Side-chain changes in an antibody Fv against FlbT

The target was the flagellar biosynthesis repressor FlbT from Alphaproteobacteria.

Target sequence: MPLKINVKPGEKFVVNGAVMVAGKKGASLVLQNEATILLGKDIMQEEDANTPAKRIYFTILLMYLDQDESDQYRNTFLELVESFLEATTFKEVRMTLLNIVQDVNEKRFYRALKTCKALMNYESEILKIGTPAAVGS

Starting Fv: VH: QVQLVQSGAEVRKPGASVKVSCKASGDSFSVYFISWVRQAPGQGLEWMGSILAKMDLKHYAQKFQGRVTITADESTSTAYMELSSLRSEDTAIYYCAREVPAYWYLDSWGKGTLVTVSS VL: DIQMTQSPSTLSASIGDRVTITCRASEGISYYLAWYQQKPGKAPKLLIYKASTLQSGAPSRFSGSGSGTDFTLTISSLQPDDFATYYCQQLQEKPTTFGGGTKLEIK

Here is the predicted structure of the unmutated complex.
Amino acid sequence: MPLKINVKPGEKFVVNGAVMVAGKKGASLVLQNEATILLGKDIMQEEDANTPAKRIYFTILLMYLDQDESDQYRNTFLELVESFLEATTFKEVRMTLLNIVQDVNEKRFYRALKTCKALMNYESEILKIGTPAAVGS
Amino acid sequence: QVQLVQSGAEVRKPGASVKVSCKASGDSFSVYFISWVRQAPGQGLEWMGSILAKMDLKHYAQKFQGRVTITADESTSTAYMELSSLRSEDTAIYYCAREVPAYWYLDSWGKGTLVTVSS
Amino acid sequence: DIQMTQSPSTLSASIGDRVTITCRASEGISYYLAWYQQKPGKAPKLLIYKASTLQSGAPSRFSGSGSGTDFTLTISSLQPDDFATYYCQQLQEKPTTFGGGTKLEIK
């Protein structure tokens, strides 16, 4: 299924694990085949990684953007996950975290990022209703 | 383990600029943020900003936005901090430090670079 | 910005004493707090991260506790090498901010 990608000048994006930077004029691309893609807001800024789930996401993102050196982020990733597991009792959330760990261990970073977005959405919904279910405070 | 070697002491007049370097030894320069922290005489520590060289990811404390420029050269494993429009209150020791991604704590520090701003 | 208030600013203690230094955040920072030791003329050195996790190579007589807004650094039995200035740092939001420091002196 063709997918159209529009990228602003100087903006980073990832297609099938290849990290790219758009030139001075930006880029407009059509993907003729199925591919894994990170665009725009999928490339989280460091300063925005200020909740437990976002910190996990950012660490996986660094692994994905630098796959040859991904093992150097592993200890930080595992510590973040451990802290999250200690703060939550919900079985579904704990299983989601364990699936993320498995994907990271097998270097399936794109799938780990997708699953972690679900975790971030869950975290956001819990914080909106004031229920302290998933994150220490 | 990383070692961070900083450039030597600098003396400047008010209104000038200064550029401090921080050379990292070891294989991991590109995968960590290099943060800059300053300490005025007899004062505490103040975070200024950071850079991740491989991906050119930068963040500046708003207090220094517009006066500070943080850059890196991956080929020499060196980060740079340039502070412009210097004032006497910018007299401080400027540290570079390795920032652990996502947690932001600083687990290795350079020895510091004294910058003195006087007329 | 999240403000960090350290107390006391100066603390006099004898070798063998149990010493407690406190740090208070102006907003909740969960467990995102680090402690640093700085000796005169030297760069700070990381002691504790995540409020209570001891950095590799740091002496086991150092411990950290607390969450939310109130944090403590404890030295269980003060040694000569421990006379220094100690800083806390909040890691909840950027810009990260440090406490004003606690100078620990021999007496």

Every structure described here was computed, and every binding outcome is a prediction rather than a measurement.

The first mutant carried VH p.Leu57Met (numbering is sequential along each chain, and residues without VH or VL are the target's). The leucine, in CDR-H2, had no consistent contact with FlbT. The predicted effect was positive, and this mutant became the template. Methionine lay against Gln45, Glu46 and Phe58, probably because its longer, unbranched side chain could reach a surface that leucine could not.

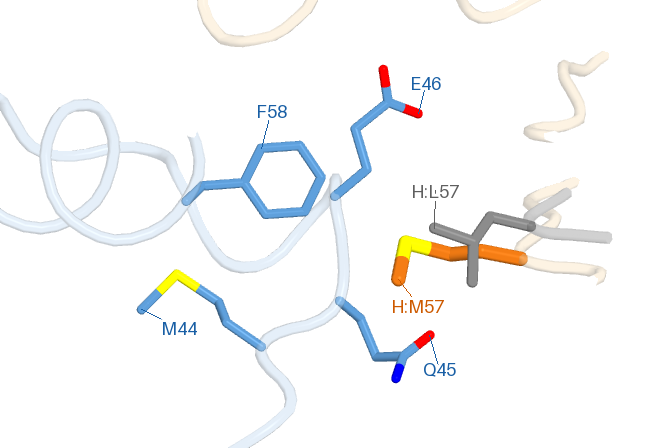
VH p.Leu57Met is shown near Gln45, Glu46 and Phe58, with the old side chain gray, the new one orange and target residues blue. These views use one predicted model apiece and draw its polar contacts as dashes; the text goes by what most predictions agree on, which may be fewer bonds.

In CDR-H3, VH p.Pro101Met + p.Ala102Tyr replaced a proline that touched Leu62 and Tyr73 and an alanine that rested on Arg55 and hydrogen-bonded to it through the backbone. This was a far poorer predicted binder, and the template was kept. The mutant could not be placed reliably on FlbT. Lost loop rigidity or added bulk might have been responsible.

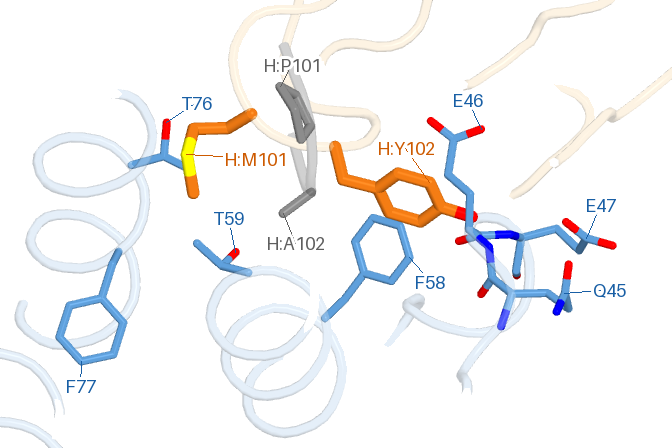
VH p.Pro101Met + p.Ala102Tyr is laid onto the template's pose near Glu46, Phe58, Thr59 and Thr76.

VH p.Trp104Arg exchanged a CDR-H3 tryptophan that leaned on Glu46 and Asn50. The result was a better predicted binder and became the template. Arginine formed a salt bridge with Glu46 and hydrogen bonds to Asn50 and the backbone of Glu46 and Ala49. A positive hydrogen-bond donor apparently suited this oxygen-rich site enough to outweigh the like charge of nearby Arg55 and the loss of some contacts that other binder residues had made with Glu46 and Glu47.

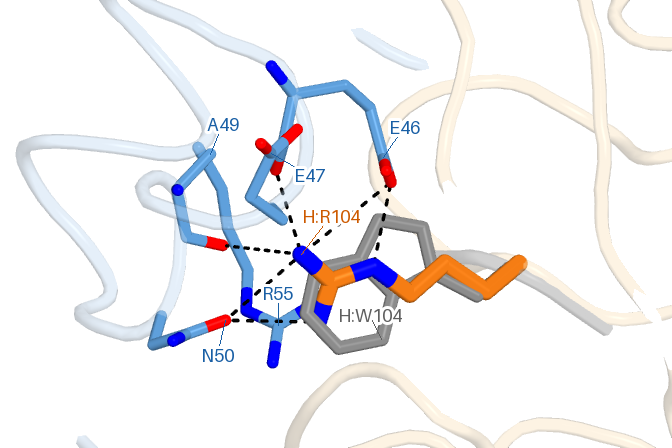
VH p.Trp104Arg is shown with Glu46, Ala49, Asn50 and Arg55.

VH p.Glu99Asn removed a CDR-H3 negative charge that sat close to the similarly charged Glu46. The predicted effect was strongly negative, so the glutamate stayed. No dependable arrangement of the complex emerged, and the contacts did not explain the loss. The glutamate may have supported the shape of its own loop.

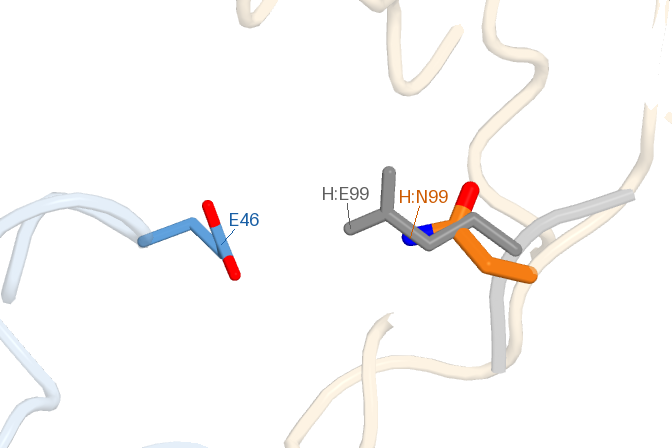
VH p.Glu99Asn is overlaid on the template's pose beside Glu46.

VH p.Val31Ile + VL p.Leu91Tyr altered both chains. The CDR-H1 valine touched Asp66 and Tyr73, with a backbone hydrogen bond to the latter, and the CDR-L3 leucine's backbone bonded to Arg55. The pair gave a much poorer predicted binder and was dropped. Isoleucine contacted Glu69, Gln72 and Tyr73 without the backbone bond, while tyrosine only grazed Arg55. The larger side chains may have displaced the backbone, though neither change was tested alone.

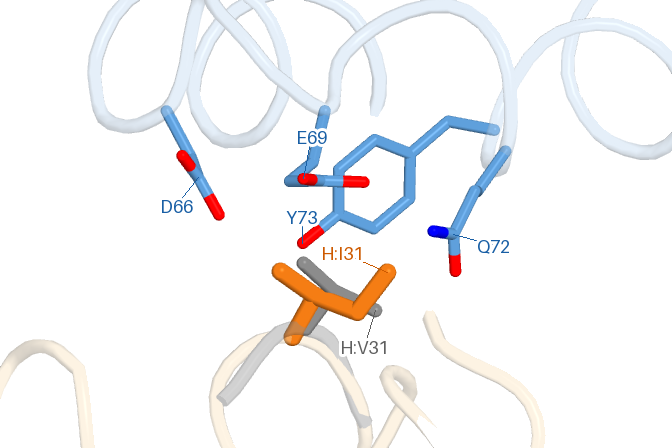
VH p.Val31Ile appears with Asp66, Glu69, Gln72 and Tyr73.

VH p.Ser30Asn changed a CDR-H1 serine with no lasting target contact. Its predicted effect was large and negative, and the template stood. The mutant's position on FlbT was uncertain, and the contacts offered no explanation.

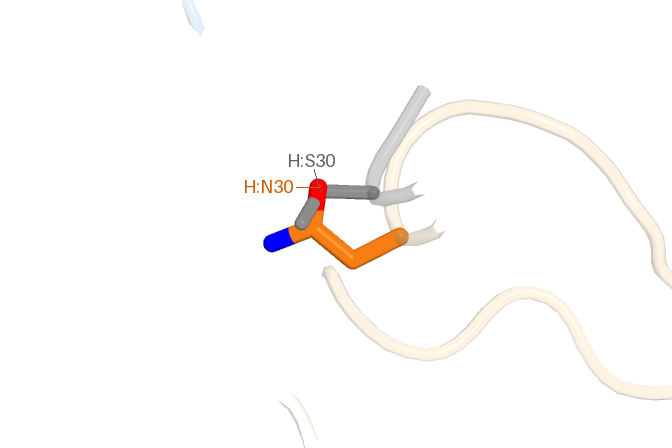
VH p.Ser30Asn is laid onto the template's pose, with no target residue near enough to draw.

VH p.Val31His + p.Tyr103Met replaced the valine beside Asp66 and Tyr73, along with a CDR-H3 tyrosine that lay across Thr76, Glu79 and Leu80 and hydrogen-bonded to the Leu80 backbone. The predicted effect was positive, and both changes entered the template. Histidine hydrogen-bonded to Asp66 and Glu69 and touched Gln72 and Tyr73, while methionine kept the tyrosine's packing without its hydrogen bond. VH Lys54 gained salt bridges to Asp66 and Glu69, and VH Met55 lost contact with Val19. Better pairing with the acidic patch was a plausible reason, but the credit could not be divided between the changes.

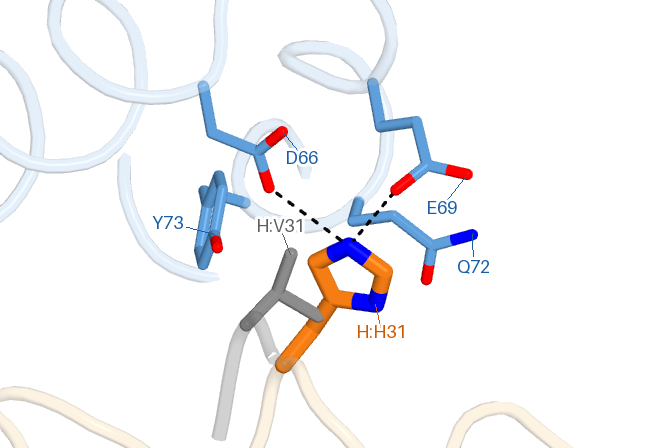
VH p.Val31His is drawn with Asp66, Glu69, Gln72 and Tyr73.

VH p.His31Tyr + p.Ala102Gln exchanged the histidine bonded to Asp66 and Glu69 and the alanine on Arg55. This mutant was a far poorer predicted binder and was set aside. Tyrosine touched Asp66, Gln72 and Tyr73 and made a backbone bond to Tyr73, but the hydrogen bonds to the acidic patch disappeared, as did the VH Lys54 salt bridges. Glutamine contacted Arg55 and Phe58 without the backbone bond to Arg55. Polar losses at either site could have mattered.

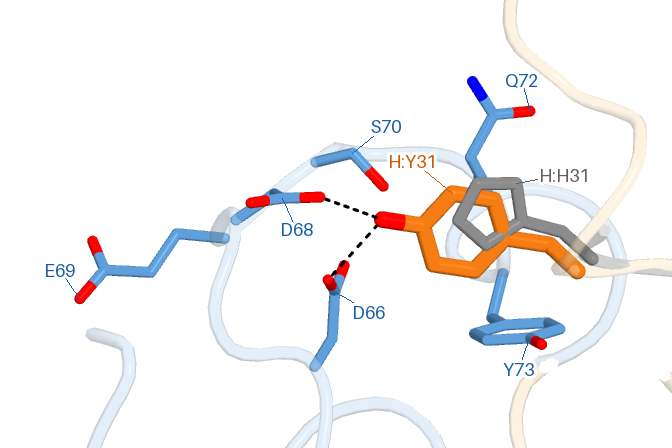
VH p.His31Tyr is shown among Asp66, Glu69, Gln72 and Tyr73.

VH p.Met57Phe + p.Ala102Gln changed the methionine resting on Phe58 and, again, the alanine on Arg55. With a strongly negative predicted effect, neither change was kept. Phenylalanine reached Phe58 and Leu62. Glutamine retained the Arg55 contacts, touched Phe58 and bonded to the Ala49 backbone. However, VH Met55 and VH Pro101 lost Leu62, and VL Tyr49 lost its hydrogen bond to Glu79, suggesting that the extra bulk disturbed the surrounding fit.

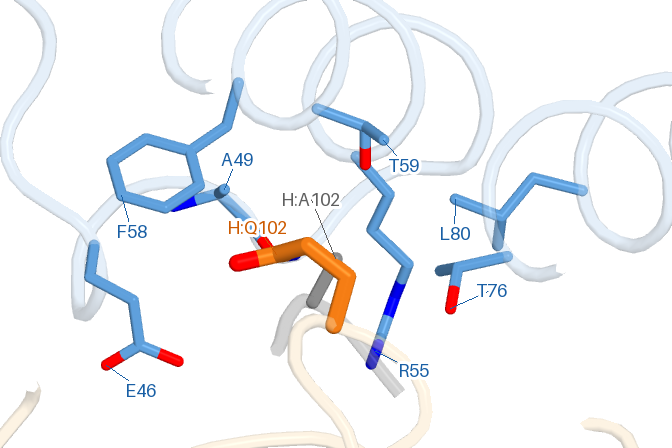
VH p.Ala102Gln appears with Ala49, Arg55, Phe58 and Thr59.

VH p.Ala102Asp + VL p.Lys50Arg paired a change at that alanine with one in CDR-L2, where lysine made a salt bridge with Glu79 and a hydrogen bond to Ser83. The mutant was a much poorer predicted binder, leaving the template in place. Its contacts could not be assigned with confidence. Despite the nearby Arg55, aspartate may have been costly to bury, or arginine may have fitted badly beside Glu79.

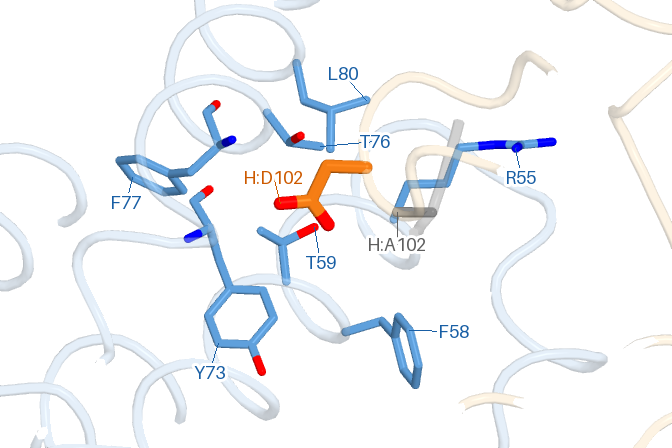
VH p.Ala102Asp is overlaid on the template's pose near Arg55, Phe58, Thr59 and Leu80.

VH p.Arg104Leu replaced the arginine bonded to Glu46, Ala49 and Asn50. The predicted effect was negative, and arginine was retained. Leucine simply rested against Glu46, which gained a hydrogen bond from the backbone of VH Ala102. That seemed too little to make up for the lost polar network.

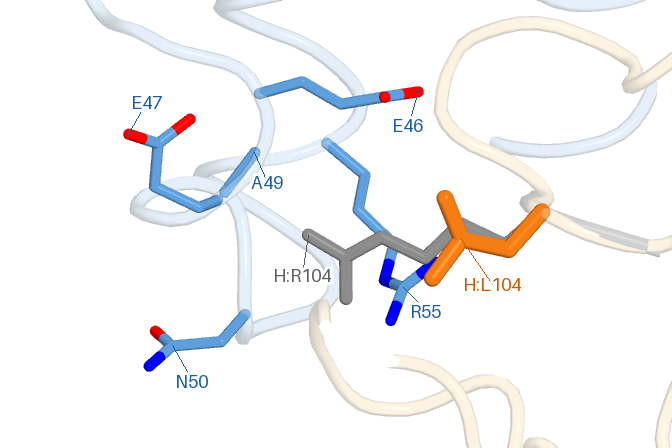
VH p.Arg104Leu is drawn with Glu46, Ala49, Asn50 and Arg55.

VH p.Met55Phe + p.Pro101Phe altered two residues that met Leu62, the CDR-H2 methionine also touching Leu65 and Asp66. A far poorer predicted binder resulted, and it was not carried forward. The Fv shifted on FlbT, putting VH Phe55 against Val81, Leu85, Leu98 and Val101, and VH Phe101 against a surface including Arg74, Phe77 and Leu78. Contacts with Glu69, Arg55 and Asn50 were lost elsewhere. One or both rings were probably too large for the original site.

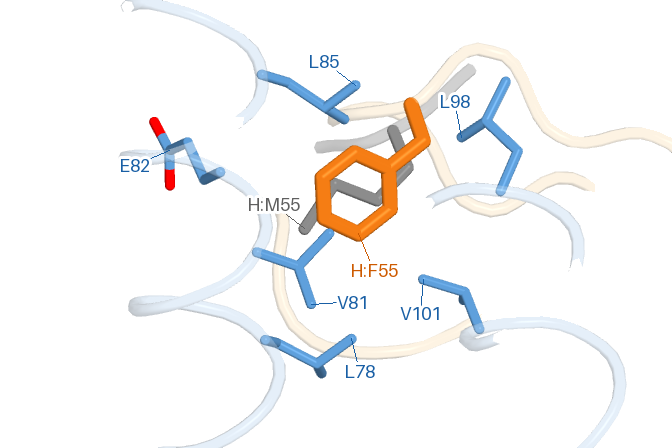
VH p.Met55Phe is shown near Val81, Leu85, Leu98 and Val101, with the old binder laid onto the new pose.

VH p.Arg104His returned to the arginine that engaged Glu46, Ala49 and Asn50. Here the predicted effect was strongly negative, and the template was unchanged. Histidine touched and hydrogen-bonded to Glu46 alone. Being shorter and mostly neutral, it presumably lacked both the reach and the charge of arginine. The contacts did not explain why it cost more than leucine.

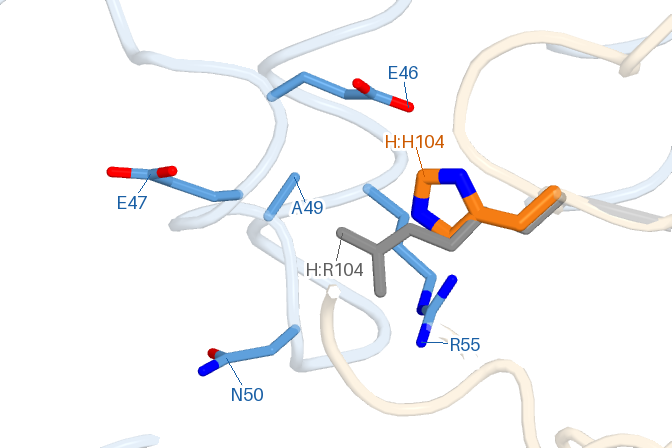
VH p.Arg104His appears beside Glu46, Ala49, Asn50 and Arg55.

VH p.Met103Tyr + p.Arg104Asp restored tyrosine where methionine covered Thr76, Glu79 and Leu80, and reversed the charge of the residue paired with Glu46. This was a much poorer predicted binder and was discarded. No trustworthy placement was found. Because earlier templates had accommodated the tyrosine, repulsion between aspartate and Glu46 was the likelier cause, although this mutant did not isolate it.

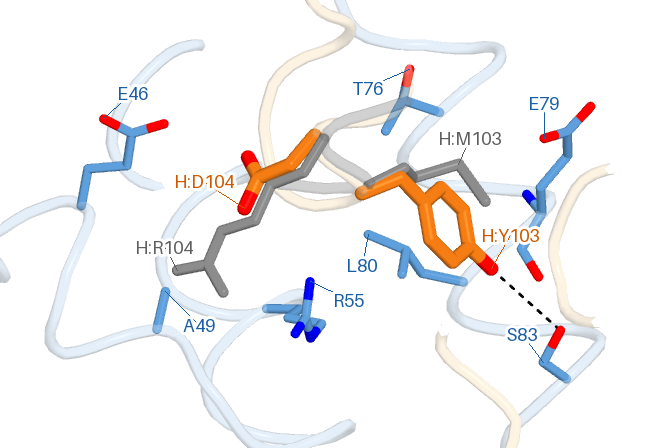
VH p.Met103Tyr + p.Arg104Asp is shown with Glu46, Arg55, Thr76, Glu79 and Leu80.

VL p.Tyr31Arg replaced a CDR-L1 tyrosine that only brushed Ser83. The predicted effect was about neutral, and the template was kept. Arginine found no consistent partner, suggesting that this peripheral position contributed little with either side chain.

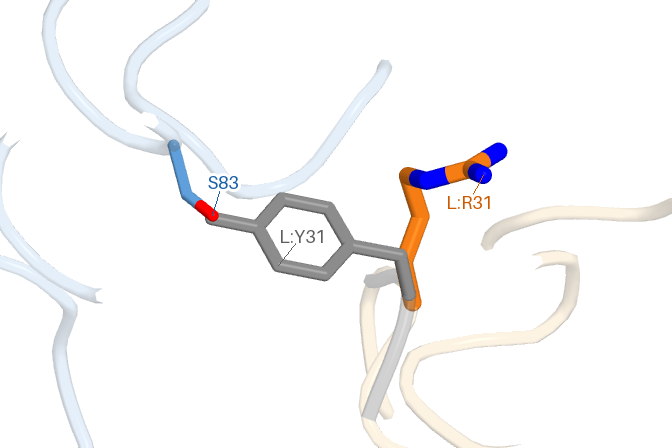
VL p.Tyr31Arg is drawn near Ser83.

The best design overall was VH p.Val31His + p.Leu57Met + p.Tyr103Met + p.Trp104Arg, with VL unchanged. It was a far better predicted binder than the starting Fv, and its interface was modeled with confidence.

Final Fv: VH: QVQLVQSGAEVRKPGASVKVSCKASGDSFSHYFISWVRQAPGQGLEWMGSILAKMDMKHYAQKFQGRVTITADESTSTAYMELSSLRSEDTAIYYCAREVPAMRYLDSWGKGTLVTVSS VL: DIQMTQSPSTLSASIGDRVTITCRASEGISYYLAWYQQKPGKAPKLLIYKASTLQSGAPSRFSGSGSGTDFTLTISSLQPDDFATYYCQQLQEKPTTFGGGTKLEIK

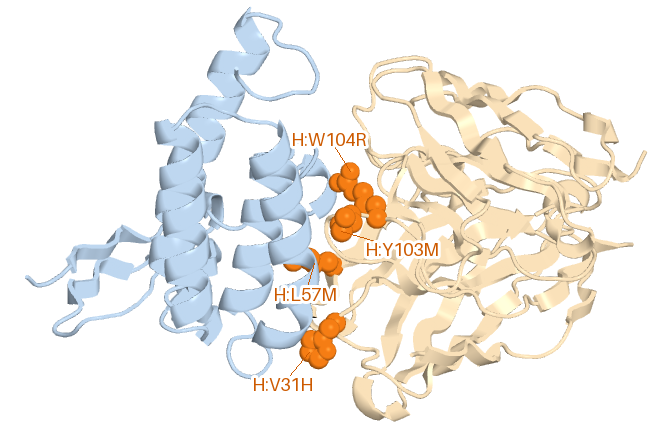
The final complex is shown with FlbT pale blue, the Fv pale orange and the side chains that differ from the start as orange spheres.

Against FlbT, the predictions favored positive charges and hydrogen-bond donors facing the acidic patches. The clearest case was VH Arg104 at Glu46, preferred over tryptophan, leucine and histidine. VH His31 and VH Lys54 at Asp66 and Glu69, VL Lys50 at Glu79 and VL Lys94 at Glu46 followed the same pattern. On the nonpolar surfaces, the favored design used flexible methionines: VH Met57 on Phe58, VH Met55 on Leu62 and Leu65, and VH Met103 around Leu80. It kept a compact VH Pro101 and VH Ala102, and held Arg55 through the backbones of VH Ala102, VL Leu91 and VL Gln92.

The predictions disfavored asparagine in place of VH Ser30 or VH Glu99, even though neither original residue made an attractive target contact. On the weaker evidence of paired changes, they also argued against larger residues at VH 101 and 102, aromatic rings at VH 55, VH 57 and VL 91, isoleucine or tyrosine at VH 31, and a negative charge at VH 104.